Student: A tryptophan sits on one strand of the target site, in a CENP-V/GFA domain-containing protein from Sphingomonadales.

The target sequence is: MSRIMTGGCQCGRVRYSVVVTDDDAYLCHFRMCQRATGGVFAALKQVPRDAVTWTTREPDRHASSEIAHRGFCAVCGTPLTYEGNGSDNMDLTVGSFDDAHRLRPVGHFGVESRHQAWIELVLLPEKRTRDLPNIVSQWMETRGHVPD

The starting minibinder is: DPYPYKVTLALANGENEVLEIEKFRSSDLKEAKAEMLRRALRLLRESKEPEATVVAAVSYREKGEYRSKPLVIEGKQGSGGKPVPVEIRNNLDD

Predicted complex (target, then binder):
């Protein structure tokens, strides 16, 4: 069943609606994916280009290689897309979806560059945000509550 | 390309399930925008849902750059149980 999902950048300047046919996403371990998103991998969902509606404005774009462009918000820095030149598809960053928790990874690409130690994170100390008093104090002083 | 302006419309219910998709192409941007609006309003008017949304865009290339001009119409239940437009958002003029 097709559904509309929504998403966008942190500051709200760039927003989208997208028609999706499944909840499948993938992990991209290529070094360019890592650098473009600042993560150990990029979580991406491939969709047809014409399934995406930019409901506020289109993202800012740069040529990330000879074969692709990447979209982002130039104001807040949120990475939003990977777009192969001439492709009928594009990828949206999973982290930019409003309901990212619906999406699930179904594959890994670029595994020769995978940072395995960052994927196997068991037995590390854990803290909730409420256990970080300096951060909580800063948000309470500025916004009056801790944002999500 | 004799028809460079591609239009896609999706009608979804209040649970964001897609009910209808329409696609067409046009040789003229102003006519594509006008027909997109007419189809969006028709899709909403003919919907049997108590709440519905039409999400649409015209897409094209201009000087090598991809462009998308959106239209979003939200409808809520009115007289007779059919959705009527309560909000229209677009960036057709930028």
């Amino acid at each position: 069943m097709s559904r509309i999902m929504t998403g966008g950048c942190q500051c709200g300047r760039v927003r989208y609606s997208v028609v999706v046919t499944d909840d499948d996403a993938y992990l991209c371990h290529f070094r360019m994916c890592q650098r473009a998103t600042g993560g150990v991998f990029a979580a991406l969902k491939q969709v047809p280009r014409d399934a995406v509606t930019w409901t506020t404005r289109e993202p800012d774009r740069h040529a990330s290689s000879e074969i692709a462009h990447r979209g982002f918000c130039a104001v807040c820095g949120t990475p939003l897309t990977y777009e192969g030149n001439g492709s009928d598809n594009m990828d949206l960053t999973v982290g930019s979806f409003d309901d990212a928790h619906r999406l699930r990874p179904v594959g890994h690409f670029g595994v020769e560059s995978r940072h395995q130690a960052w994927i196997e994170l068991v037995l590390l100390p854990e803290k909730r945000t409420r256990d970080l008093p300096n951060i909580v104090s800063q948000w309470m002083e500025t916004r009056g509550h801790v944002p999500d | 390309d004799p028809y460079p302006y591609k239009v896609t419309l999706a009608l979804a219910n209040g649970e964001n399930e897609v009910l209808e998709i329409e696609k067409f192409r046009s040789s003229d941007l102003k006519e594509a925008k006008a027909e997109m609006l007419r189809r969006a309003l028709r899709l909403l008017r003919e919907s049997k849902e108590p709440e519905a949304t039409v999400v649409a865009a015209v897409s094209y290339r201009e000087k090598g750059e991809y462009r998308s001009k959106p239209l979003v119409i939200e409808g809520k239940q009115g007289s007779g149980g059919k959705p009527v437009p309560v909000e229209i958002r677009n960036n057709l003029d930028d």

How do they meet?

Tutor: That tryptophan, target W54, lies against binder P70. Nearby, a binder loop pairs its backbone with target S2 and I4, and binder K23 forms a salt bridge with target D50. All structures and outcomes here are computed, and none has been tested experimentally. Each variant is compared with the parent sequence, the best design so far.

Student: What happens with N16F and N91L in the binder?

Tutor: Predicted affinity decreases, and the variant has no reliable docked position. In the parent, loop residue N16 hydrogen-bonds backbone to backbone with target I4, while N91 only grazes target T56. Phenylalanine may crowd that pairing, but the two replacements cannot be separated.

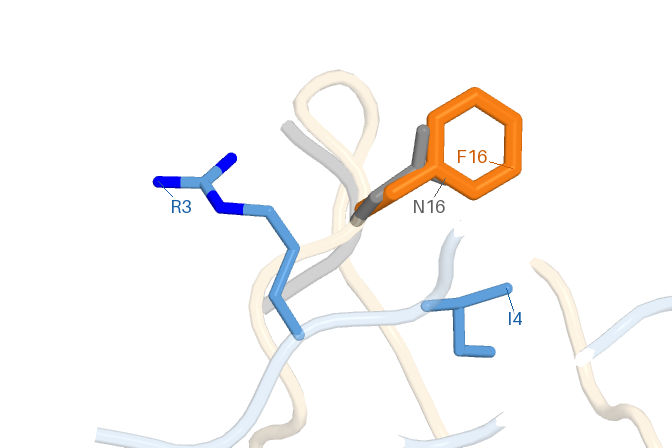
N16F near target R3 and I4, with the old side chain gray, the new one orange and target residues blue. In every panel, a dashed line is a polar contact in that particular model; the description keeps to bonds found in a majority of the models.

Student: And L44I?

Tutor: Computed binding goes down. Neither side chain at this helix position makes lasting contact with the target, so the contacts offer no explanation.

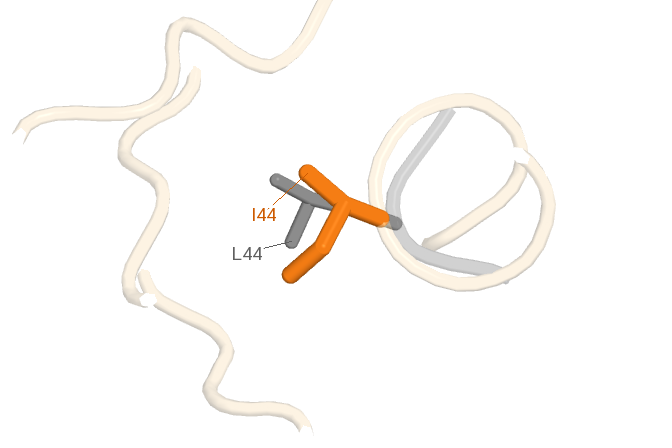
L44I, with no target residue close enough to draw.

Student: What about A10D with N91D?

Tutor: The pair is expected to hurt, and the binder's placement becomes uncertain. A10, on the first strand, brushes target V19, and loop residue N91 brushes target T56. A carboxylate beside a hydrophobic valine could be costly, though either aspartate may be responsible.

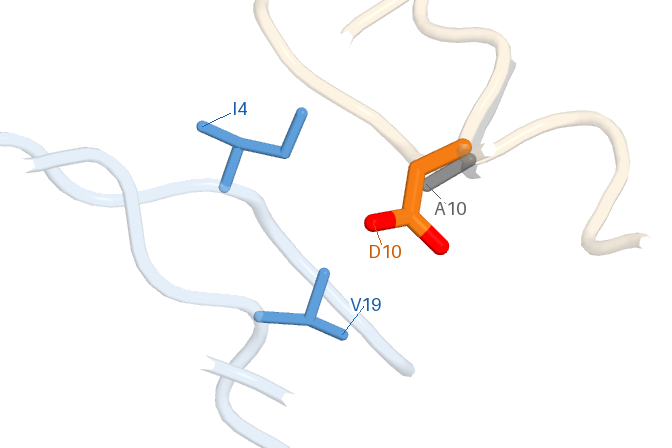
A10D beside target I4 and V19.

Student: How do S59R, Y66I and G81D fare together?

Tutor: Predicted affinity is higher, so this becomes the parent sequence. On the third strand, R59 reaches target D50, which serine does not, and a positive side chain plausibly suits that acidic neighbor. I66 only skims target R49, E58 and R61, whereas tyrosine rests against R49. Position 81 stays out of contact, and binder S68 gains a hydrogen bond to target E58. No single replacement can take the credit.

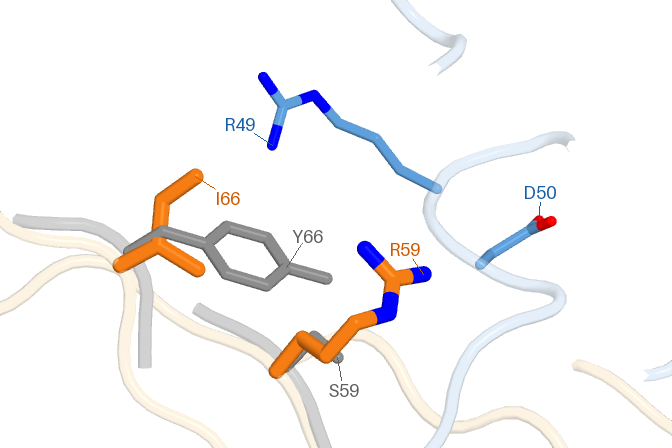
Y66I and S59R with target R49 and D50.

Student: What do A12V and R67Q do?

Tutor: Computed binding goes down sharply, leaving no dependable model of the complex. A12, on the first strand, nestles against target I4, while R67 on the fourth hardly meets target E58. Valine's branch may not fit beside I4, although losing a positive charge near E58 could also matter.

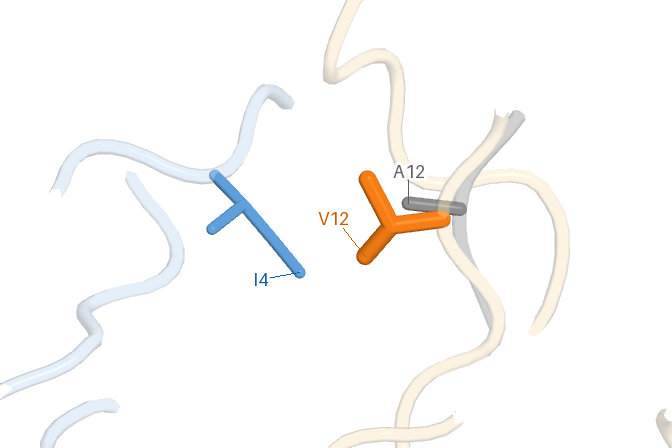
A12V beside target I4, with the variant overlaid on the earlier design's pose.

Student: And I66Y, restoring the tyrosine?

Tutor: It is predicted to be advantageous and is carried forward. On the fourth strand, Y66 lies against target R49 and R61, which isoleucine only skims. An aromatic ring is a good partner for arginine's flat, charged end. This also suggests that the earlier gain comes from S59R, G81D or both.

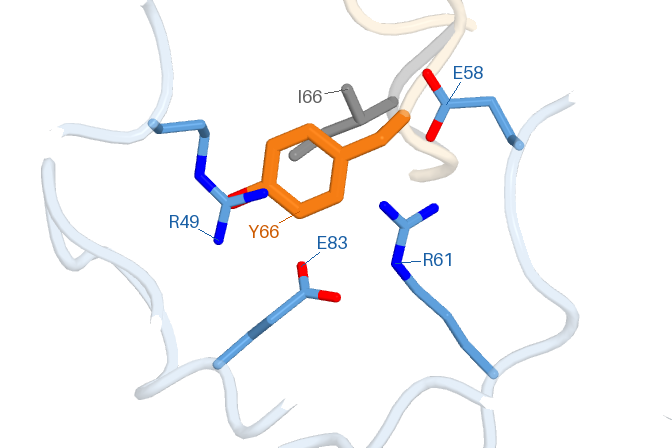
I66Y among target R49, E58, R61 and E83.

Student: What about S68D and P70V on that strand?

Tutor: Predicted affinity is much lower, with no trustworthy binding arrangement. In the parent, S68 hydrogen-bonds to target E58 and P70 leans on target T55. Aspartate would put like charges together, a plausible cause, but removing proline's rigid ring may contribute.

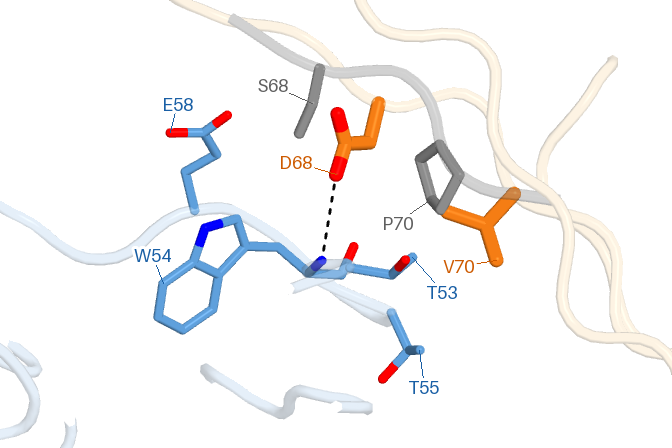
P70V and S68D near target T53, W54, T55 and E58.

Student: How does Y66R with P70F compare?

Tutor: The combination is predicted to be very damaging, and the docking is unresolved. Arginine replaces the ring lying against target R49 and R61, so repulsion is a reasonable suspicion. This variant cannot tell us what phenylalanine itself does beside target T55.

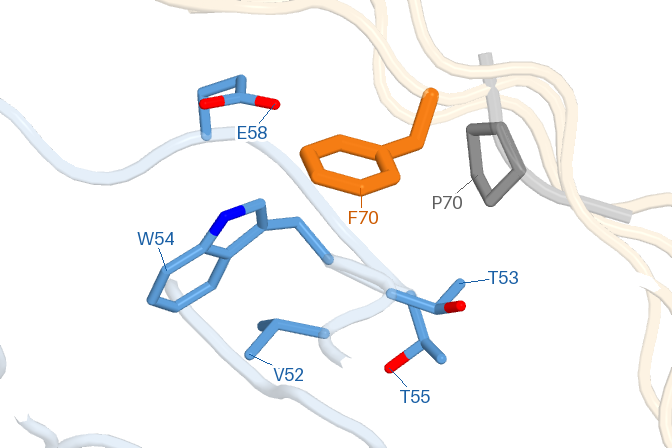
P70F near target V52 through T55 and E58, with the variant overlaid on the earlier design's pose.

Student: And A12L with E17R?

Tutor: Predicted affinity decreases steeply, and no convincing complex emerges. In the parent, A12 touches target I4 and loop residue E17 touches target M1. Like valine, leucine may be too large at position 12, but the charge reversal at 17 clouds that inference.

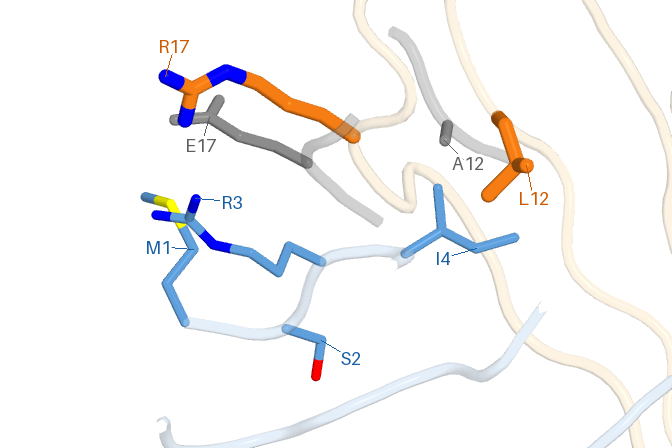
E17R and A12L alongside target M1 through I4.

Student: What happens with A57S and P70F?

Tutor: Computed binding goes up, and both enter the parent sequence. S57, on the third strand, meets target T53 more fully than alanine does. F70 spreads across target W54, T55 and T56, where the parent's proline covers just T55. The added surface may outweigh binder R59 losing its hydrogen bonds to the backbone of target D50 and V52. Phenylalanine can evidently fit here, which points toward Y66R in the earlier pairing.

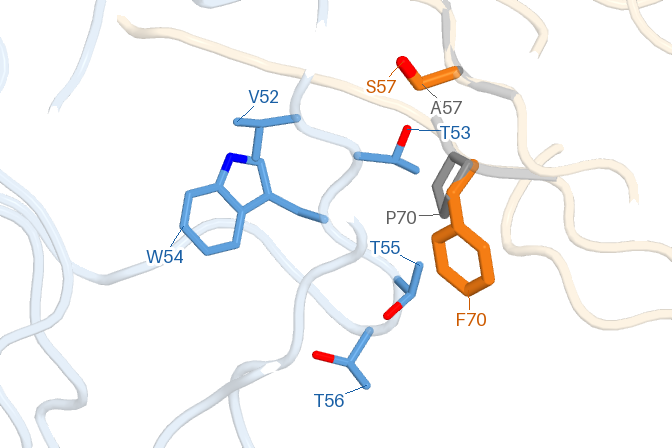
P70F and A57S against target V52 through T56.

Student: What about E15P and V18R in the binder's loop?

Tutor: They are expected to hurt badly. E15 hydrogen-bonds through its backbone to target R3, while V18 pairs with the backbone of target S2 and touches R3 and V19. Neither new residue keeps steady contact, and binder A12 and N16 lose target I4. Binder L19 now meets target S2 and R3, and binder E17 forms a salt bridge with target R102, suggesting a shifted loop. Proline lacks a backbone NH, and arginine near target R3 invites repulsion, so either could disturb the pairing.

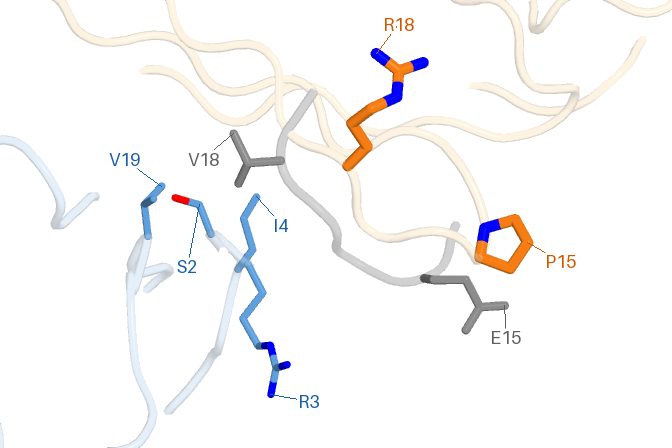
V18R and E15P near target S2, R3, I4 and V19.

Student: And A12S, V18Q and R67Q?

Tutor: Predicted affinity is lower. S12 still touches target I4, and Q18 keeps the backbone pairing but loses contact with target R3. Q67, like arginine, only grazes target E58. Binder V55 loses target I4, while binder R89 gains a hydrogen bond to the backbone of target T55. Polar side chains may suit this hydrophobic patch less well. Still, the binder stays docked with R67Q, hinting that valine's bulk is the greater problem in the A12V variant.

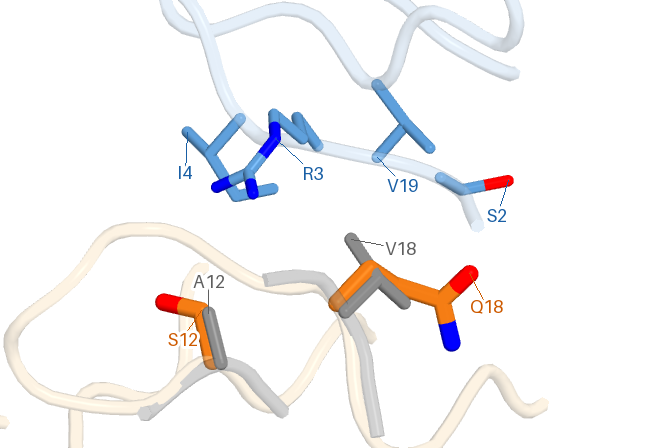
V18Q and A12S near target S2, R3, I4 and V19.

Student: What does T8Y do?

Tutor: It is predicted to be tolerated, with no clear gain, so the parent keeps T8. On the first strand, threonine hydrogen-bonds to the backbone of target D50. Tyrosine instead lies against target V19, D50 and A51, and binder Y66 loses a hydrogen bond to target R49. The new packing may roughly offset the lost bonds.

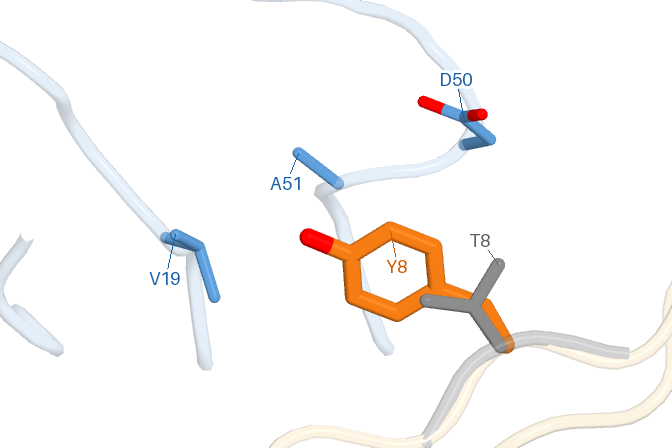
T8Y beside target V19, D50 and A51.

Student: And F70I?

Tutor: Computed binding goes down a long way. Isoleucine touches target T53 and T55 but gives up W54 and T56. Binder V55 also loses target I4, S57 loses target T53, and Y66 loses its hydrogen bond to target R49. Since this replacement comes alone, the ring's breadth appears to help seat the whole interface.

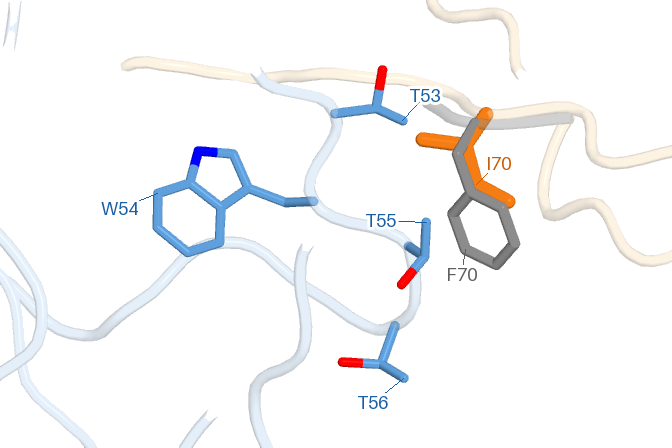
F70I against target T53 through T56.

Student: What about E15Q, R59H and V72G?

Tutor: Predicted affinity decreases greatly. Q15 keeps the backbone bond to target R3, while H59 still touches target D50 and adds a hydrogen bond to the backbone of target V52. G72 loses valine's light touch on target T55, and binder Y66 loses target R61, though S68 and F70 gain contacts. These shifts hardly explain so large a drop. Weaker charge pairing or a strand loosened by glycine might.

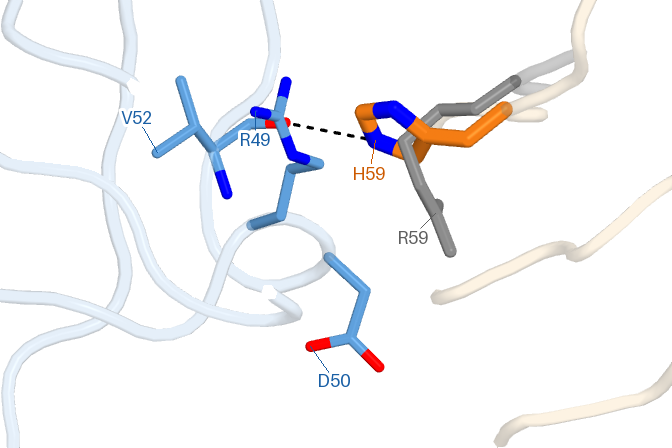
R59H near target R49, D50 and V52.

Student: Which design comes out best overall?

Tutor: The one carrying A57S, S59R, P70F and G81D, with Y66 restored. Its predicted affinity is far higher than the starting design's, and its interface is modelled with confidence.

Its sequence is: DPYPYKVTLALANGENEVLEIEKFRSSDLKEAKAEMLRRALRLLRESKEPEATVVASVRYREKGEYRSKFLVIEGKQGSGDKPVPVEIRNNLDD

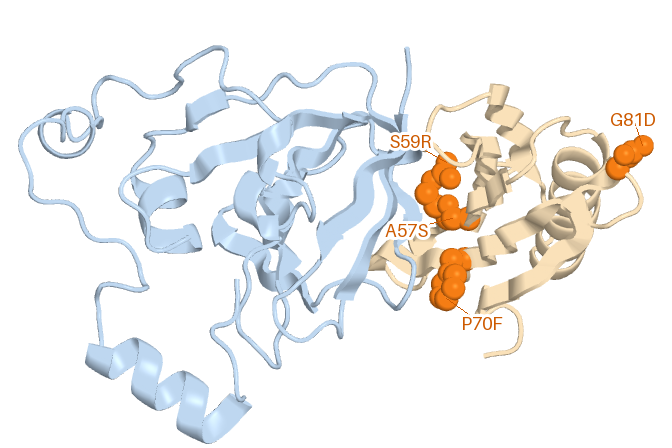
The final complex, with the target pale blue, the binder pale orange and side chains that differ from the start as orange spheres.

Student: So what does this target want from a binder?

Tutor: The predictions favor aromatic rings at two binder positions: tyrosine at 66 against target R49 and R61, and phenylalanine at 70 across target W54 through T56. Isoleucine does worse at both in single replacements.

They also favor backbone bonds from binder E15, N16 and V18 to target S2 through I4, with small A12 and hydrophobic V55 against I4. Binder T8, K23 and R59 offer hydrogen bonding and positive charge around target D50, while the serines at 57 and 68 meet target T53 and E58.

The warnings are less certain because they come from combined replacements: avoid bulk at binder position 12, like charges facing target R49, R61 or E58, and changes that disturb the loop's backbone pairing.